# Designing an antibody Fv against an Aeromonas glutathione binding-like protein

Target, a glutathione binding-like protein from Aeromonas: MITRSVHKQQAQIWFDKLDARLAEVPYIAGERFTIADILALCTIDFGKVVGLRITPEQPHLQDWHDRVSARSSAQA

Starting Fv, with each chain numbered sequentially: VH: EVQLVQSGRGLVRPGGSLRLSCAASGFTFSNAHMSWVRQGPGMGLEWVSTIRAKENWTYYVDSVKGRFTISRDNSKDTLFLHMTSLRAEDTAVYYCAKLTITEDGTRTFDSWGQGTLVTVSS VL: DIVMTQSPSTLSASVGDRVTITCRASQSVYGYLAWYQQKPGKAPKLLMYKTSTLQTGVPSRFSGSGSGTEFTLTISSLQTDDFATYYCQKYFGYPYTFGPGTKVEIK

Co-folded model of the target and the binder:
Amino acid sequence: MITRSVHKQQAQIWFDKLDARLAEVPYIAGERFTIADILALCTIDFGKVVGLRITPEQPHLQDWHDRVSARSSAQA
Amino acid sequence: EVQLVQSGRGLVRPGGSLRLSCAASGFTFSNAHMSWVRQGPGMGLEWVSTIRAKENWTYYVDSVKGRFTISRDNSKDTLFLHMTSLRAEDTAVYYCAKLTITEDGTRTFDSWGQGTLVTVSS
Amino acid sequence: DIVMTQSPSTLSASVGDRVTITCRASQSVYGYLAWYQQKPGKAPKLLMYKTSTLQTGVPSRFSGSGSGTEFTLTISSLQTDDFATYYCQKYFGYPYTFGPGTKVEIK
């Protein structure tokens, strides 16, 4: 039976993998913004409901989150 | 109008410490990411450190890690750089700079202070 | 870390000349490239970002181009106000690395 603590640990591993990816490319799928970025943004933002947050050790993920979130605001 | 007014020049011996300040006005300071960028005599520009607005997370160029600490006081709209274990190669003009979100969500240094000369010499 | 280089280091030019400055990155910076102008004793001034987007108030004689690892700043007709040092800077991730600068001098 998987506990809430194990789910948070697995999600942080995924955040670390995303951070490593985003150190190499500007968007999840590469050079261009795609639906993959939208899905990742939604997943990360939902994680806030359960206290899962980007950490200071994930600077590329945080920079990406800033960029993708601002694109939505800029379209308004 | 955005203004960044920095502390006056500093002279310090190697191994010494110094704290730089940068007083901000003309924008909501607590919402802005802030940075220090330095320039050695006759040299180019080098990014030193950034402090994020909301999270207050800090980042440093490798050559200053463990020696320099960036901080902010949002109640006084002031940015700081606490420098310790200073070396001759830290001699530079230190600029504070504001990062502004561009229309594509990226950040650039669009406003700069006047610079503070720090001289590390015996 | 990404190394930034610029060429030439110094350029002598006359008013009215077309001036081109080159910036190269050791790895792709995906167009997250800014240009700054600095006059002696003054703080740098942002000219453009994202390779080619002019900052508000920058004259249209300034333009930028490039992609991946190679970028250029062009001044179509040099004016007296344009004699300065120009720095490129990548801002894709930390650190925010600057190029070594190109000094544009009066001939």

No experimental measurements were used, so all structures and binding effects here are computational predictions.

## Design 1: H:T58A, L:Y30F and L:Y32F

The first design changed the heavy (H:) and light (L:) chains together. In CDR-L1, L:Y30 lay against target residues E24, V25, P26 and E31 (target residues carry no prefix) and hydrogen-bonded to the E24 backbone, while L:Y32 rested on P26. H:T58, in CDR-H2, had no lasting contact.

One would expect this variant to bind more tightly than the starting Fv, and it became the reference, the design on which subsequent changes were made. L:F30 gave up the hydrogen bond but kept the packing, L:F32 reached R67 as well as P26, and H:A58 stayed clear of the target. A backbone hydrogen bond also appeared between H:E103 and R71. Phenylalanine plausibly suited the nonpolar surface around P26, although no single change could be credited.

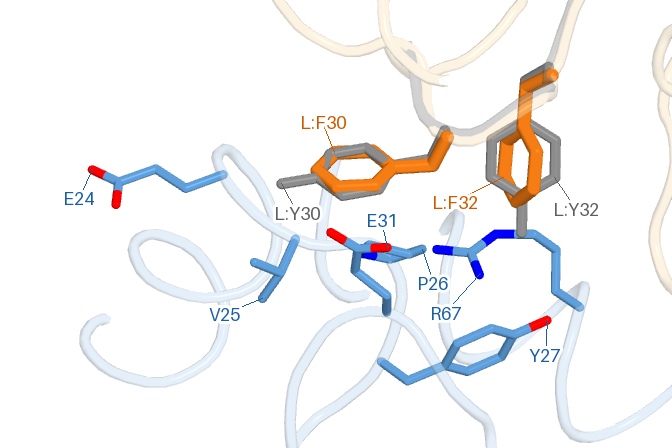
L:Y30F and L:Y32F beside target E24, V25, P26, E31 and R67, with old side chains gray, new ones orange and target residues blue. Dashes in these pictures mark polar contacts in a single prediction; the description keeps to bonds found in a majority of the models.

## Design 2: H:E55G, H:N56D and L:F32Y

In CDR-H2, H:E55 only grazed Q62, and H:N56 made no persistent contact. L:F32 sat against P26 and R67.

The variant behaved in the model as a roughly equivalent binder, and the reference stayed. Neither new heavy-chain residue engaged the target, and L:Y32 kept P26 but lost R67. Nearby, H:W57 traded its packing on I54 and T55 for P59 and a hydrogen bond to the T55 backbone. Gains and losses may have offset each other.

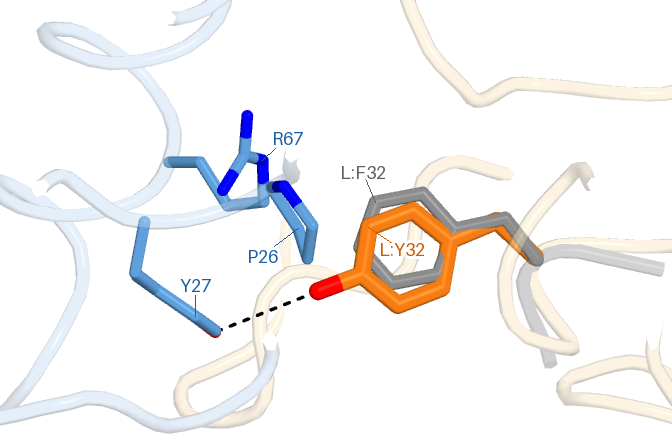
L:F32Y beside target P26, Y27 and R67.

## Design 3: H:H33N, L:F32Y and L:F92L

H:H33, in CDR-H1, brushed D66, and L:F32 contacted P26 and R67. In CDR-L3, L:F92 covered the stretch from A23 to P26, where a target helix runs into a loop.

With these changes, predicted binding held about steady, and none was kept. H:N33 lost touch with the target, and both L:Y32 and L:L92 touched only P26. The backbone of L:Y94 gained a hydrogen bond to target H60, but the contacts did not readily explain why so much lost packing was tolerated.

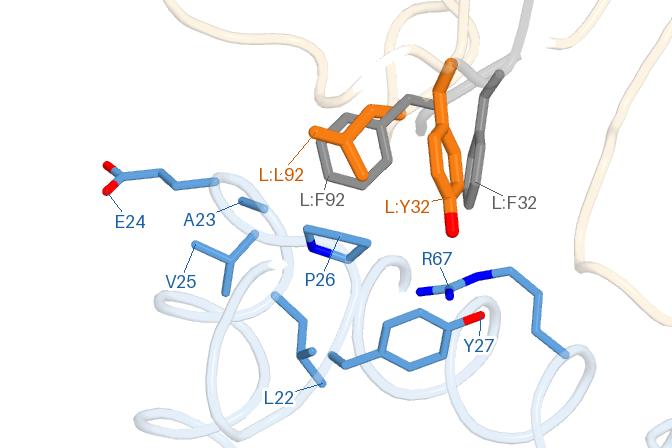
L:F92L and L:F32Y near target A23 to Y27 and R67.

## Design 4: H:W57L, L:T51V and L:F92L

H:W57, in CDR-H2, spread its indole across I54, T55, P56 and Q62. L:F92 lay along A23 to P26, while L:T51, in CDR-L2, had no stable contact.

The predicted advantage went to the reference. H:L57 retained only P56, L:L92 only P26, and L:V51 remained out of contact. Because L:F92L had been tolerated in design 3, the loss of the tryptophan was the likelier cause.

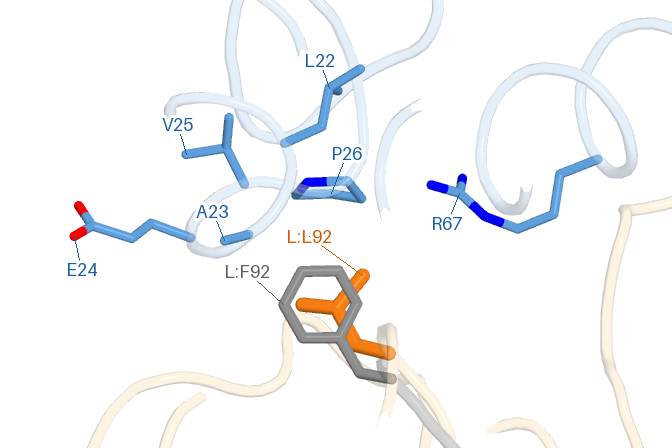
L:F92L near target A23, E24, V25 and P26.

## Design 5: H:W57L

Here only H:W57 was replaced, removing the indole that spanned the I54 to P56 loop and Q62.

Made alone, this change was predicted to worsen binding, and it was discarded. Leucine again reached only P56, and new contacts from H:Y59 to Q62 and from L:Y96 to D63 did not compensate. Hydrophobicity was apparently insufficient: this patch seemed to need a broad, flat side chain.

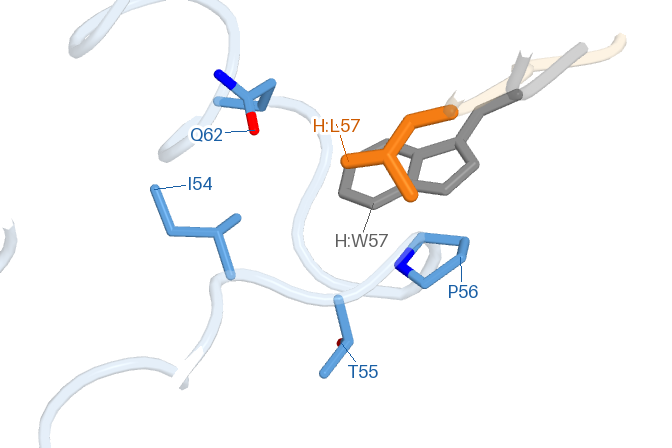
H:W57L against target I54, T55, P56 and Q62.

## Design 6: H:T106D

This change put a carboxylate in CDR-H3, where H:T106 had no consistent contact in the reference.

One would expect the variant to bind about as tightly as the reference, which was retained. H:D106 found no partner either, which probably explained the indifference. The hydrogen bond to R71 passed from the backbone of H:E103 to that of H:D104, and the bond from H:Y59 to P56 disappeared without evident cost.

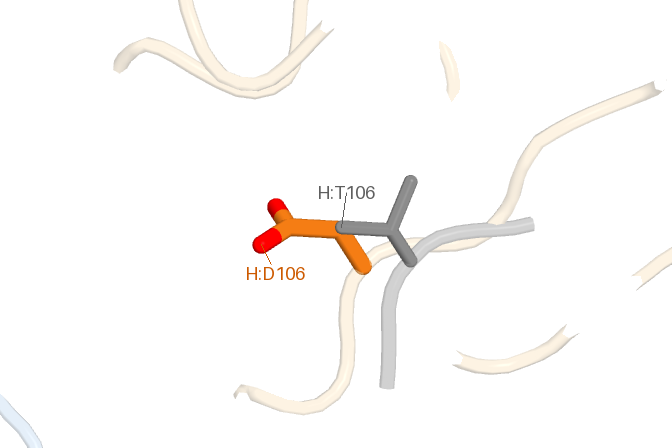
H:T106D, with no target residue close enough to be drawn.

## Design 7: H:Y59M

H:Y59, in CDR-H2, leaned on target P59 and hydrogen-bonded to the P56 backbone.

The methionine variant behaved as a compromised binder in the prediction and was dropped. H:M59 still touched P59 but could not make the hydrogen bond, and H:W57 lost I54. Since design 6 had shed the same bond harmlessly, the rigid ring may have mattered more than its hydroxyl, perhaps by supporting the neighboring tryptophan.

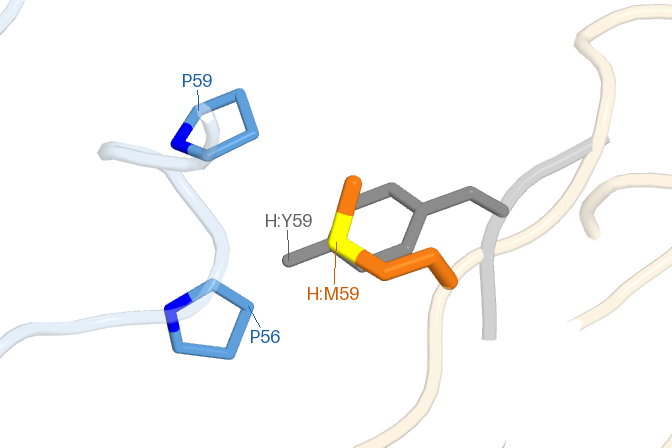
H:Y59M beside target P56 and P59.

## Design 8: H:W57E

This design exchanged the indole lying on I54, T55, P56 and Q62 for a flexible, acidic side chain.

With H:W57E, modelled binding weakened, so tryptophan stayed. The glutamate merely skimmed I54 and Q62. Like leucine, it left much of the patch uncovered, suggesting that lost packing was the common problem.

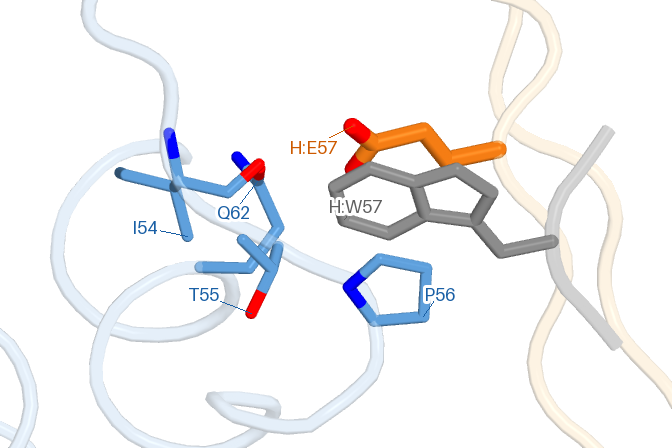
H:W57E near target I54, T55, P56 and Q62.

## Design 9: H:R52K

H:R52, in CDR-H2, lay against Q62 and formed a salt bridge with D66, one helical turn away. Lysine preserved the positive charge.

The computed comparison favored the reference. H:K52 kept the salt bridge but lost Q62, and H:R107 lost its own bridge to D66 as the pose shifted. Arginine's longer reach and flat guanidinium probably let it serve both target residues at once.

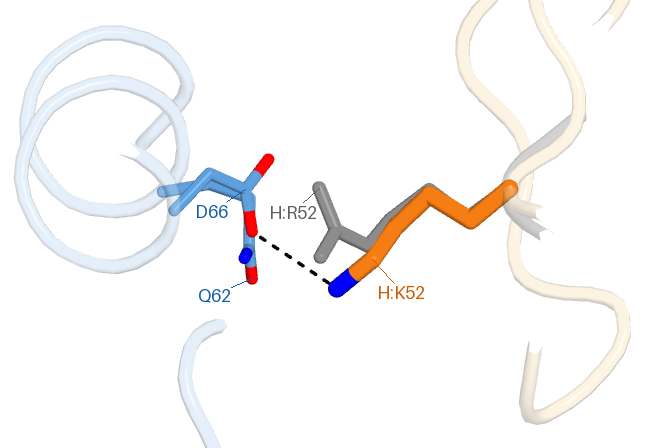
H:R52K near target Q62 and D66, with the old binder laid onto the new pose.

## Design 10: H:Y59L, H:I101F and L:F92D

These changes involved three loops. H:Y59 contacted P56 and P59, H:I101 in CDR-H3 rested on D66, and L:F92 covered A23 to P26.

With all three made, the Fv was predicted to bind far worse, and the reference stood. No reliable pose emerged, so new contacts could not be assessed. Aspartate beside E24 and the nonpolar V25 and P26 was a plausible liability, but so were the lost tyrosine ring and the added bulk in CDR-H3.

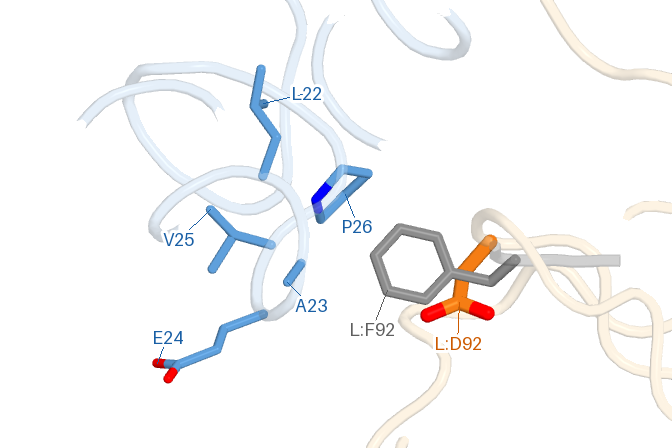
L:F92D with target A23, E24, V25 and P26.

## Design 11: H:R107P

H:R107, in CDR-H3, lay against D63 and formed salt bridges with D63 and D66. Proline removed the charge and restricted the backbone.

One would expect this variant to bind more tightly, and it became the reference. H:P107 settled against R67, H:I101 gained A70, L:F32 gained Y27, and the H:D104 backbone took over the hydrogen bond to R71. Proline may have held the loop in a shape that fitted the helix better. Exposed salt bridges often contribute little once desolvation is paid for, which could explain why these were expendable.

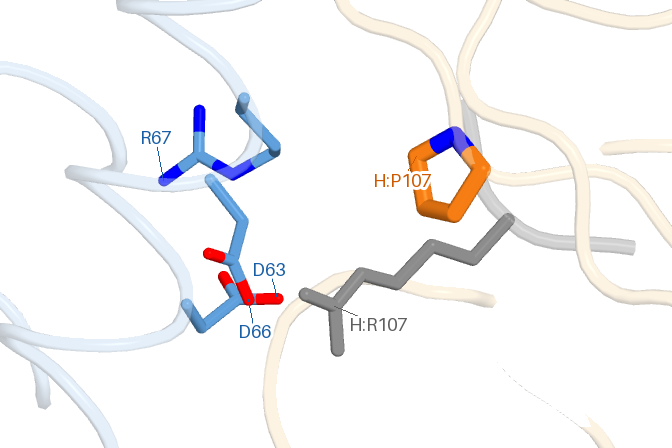
H:R107P beside target D63, D66 and R67.

## Design 12: L:F32Y

L:F32 now nestled among P26, Y27 and R67. This design restored its hydroxyl and changed nothing else.

The variant behaved as a severely compromised binder in the model and was set aside. L:Y32 kept P26 and hydrogen-bonded to Y27, but no longer packed against Y27 or R67. Tyrosine had also missed R67 in designs 2 and 3, with little net effect. Accompanying changes may have masked the cost there, or H:P107 may have left less room for a hydroxyl. The contacts alone did not account for so large a drop.

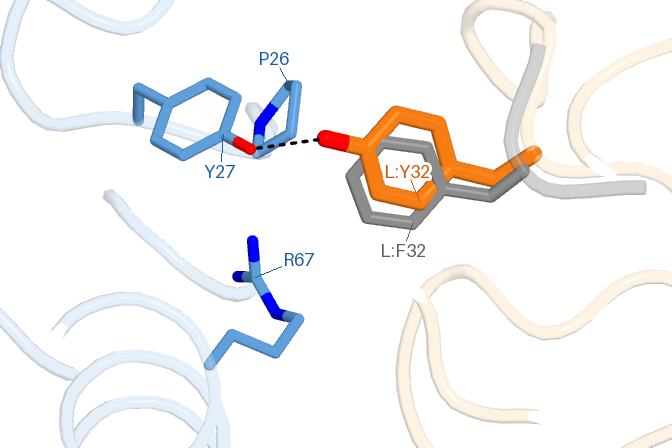
L:F32Y among target P26, Y27 and R67.

## Design 13: H:A32Y, H:D104I and L:Y91L

H:D104, in CDR-H3, hydrogen-bonded to R71 through its backbone. Neither H:A32 in CDR-H1 nor L:Y91 in CDR-L3 had a sustained target contact.

With these changes, predicted binding improved, and all three were carried forward. H:I104 kept the backbone bond, the other two remained out of contact, and H:H33 gained a hydrogen bond to D66. The benefit may have come indirectly through loop positioning, but it could not be assigned to one change.

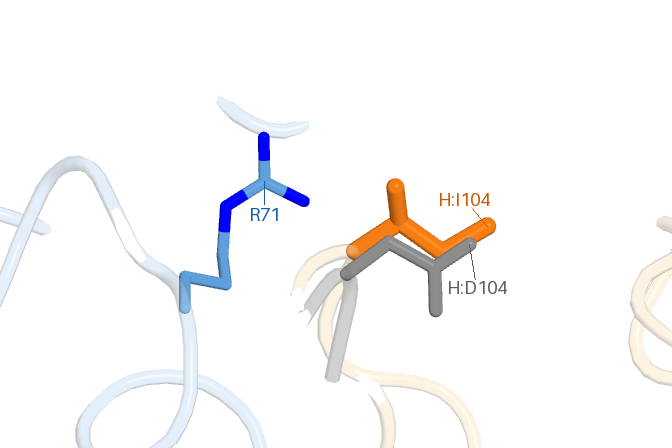
H:D104I beside target R71.

## Design 14: L:Y94R

L:Y94, in CDR-L3, had touched P59 in the starting Fv but held no regular contact in the current reference.

The predicted advantage went to the variant, which became the reference. L:R94 formed a salt bridge with D63, while L:Y96 lost its hydrogen bond to that residue. The likely gain lay in giving D63 a charged partner again, a role H:R107 had once filled.

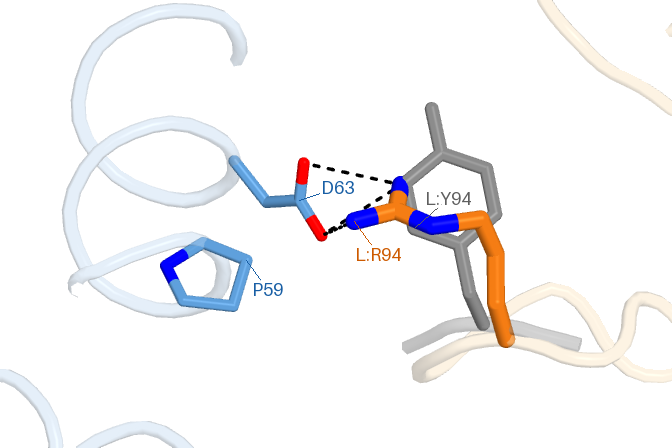
L:Y94R near target P59 and D63.

## Design 15: L:F30Y, L:F32A and L:R94K

L:F30 lay on E24, V25, P26 and E31, L:F32 contacted P26, Y27 and R67, and L:R94 paired with D63.

With these changes made, the Fv was expected to bind far worse, and the reference was kept. L:Y30 exchanged packing on E24 for a hydrogen bond to its backbone, L:K94 preserved the salt bridge, and L:A32 lost contact altogether. The missing ring at L:32 was the most likely cause, though it was not tested alone.

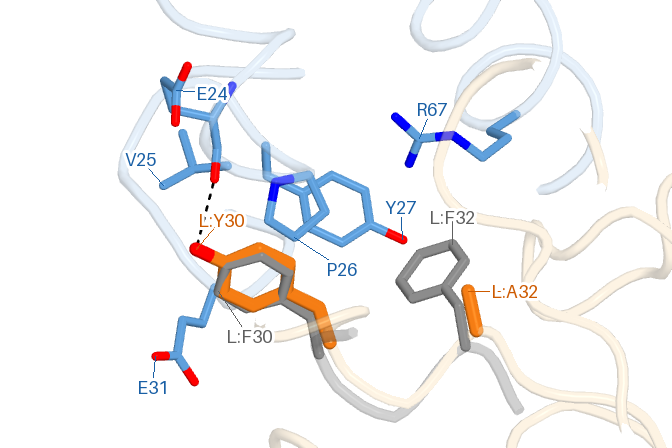
L:F30Y and L:F32A near target E24 to Y27, E31 and R67.

## The final design

Design 14 was the best overall and was predicted to bind far better than the starting Fv, with a confidently modelled interface. It carried H:A32Y, H:T58A, H:D104I, H:R107P, L:Y30F, L:Y32F, L:Y91L and L:Y94R.

Final sequence: VH: EVQLVQSGRGLVRPGGSLRLSCAASGFTFSNYHMSWVRQGPGMGLEWVSTIRAKENWAYYVDSVKGRFTISRDNSKDTLFLHMTSLRAEDTAVYYCAKLTITEIGTPTFDSWGQGTLVTVSS VL: DIVMTQSPSTLSASVGDRVTITCRASQSVFGFLAWYQQKPGKAPKLLMYKTSTLQTGVPSRFSGSGSGTEFTLTISSLQTDDFATYYCQKLFGRPYTFGPGTKVEIK

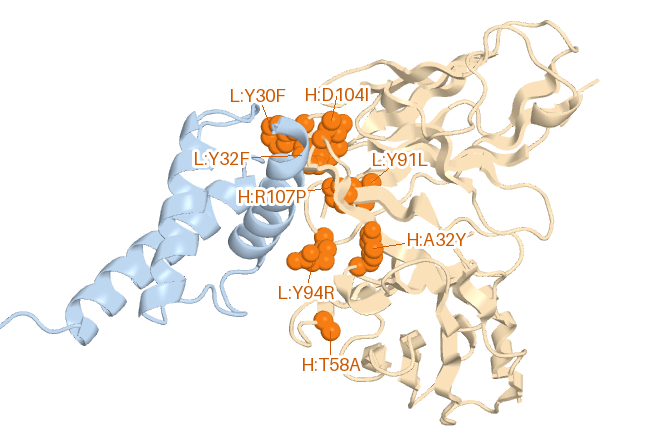
The final complex, with the target pale blue, the binder pale orange and side chains that differ from the start as orange spheres.

## What this target wants from a binder

The predictions favored aromatic packing on two target loops. H:W57 covered I54 to P56 together with Q62, and tyrosine was preferred to methionine at nearby H:59. Phenylalanines at L:30, L:32 and L:92 surrounded P26, with the clearest preference at L:32. Leucine was tolerated at L:92 in one combination.

Along the helix from Q62 to R71, the predictions favored well-placed positive charges: arginine at H:52 for Q62 and D66, and at L:94 for D63, where lysine also made the salt bridge. H:H33 added a hydrogen bond to D66. CDR-H3 fitted through nonpolar H:I101 and H:P107 and a backbone bond from H:I104 to R71.

The changes to avoid, by these predictions, were smaller side chains at H:57, methionine at H:59, lysine at H:52, tyrosine at L:32 in the later designs, and probably alanine at L:32 and aspartate at L:92. An extra hydrogen bond or salt bridge was not reliably worth the packing it displaced.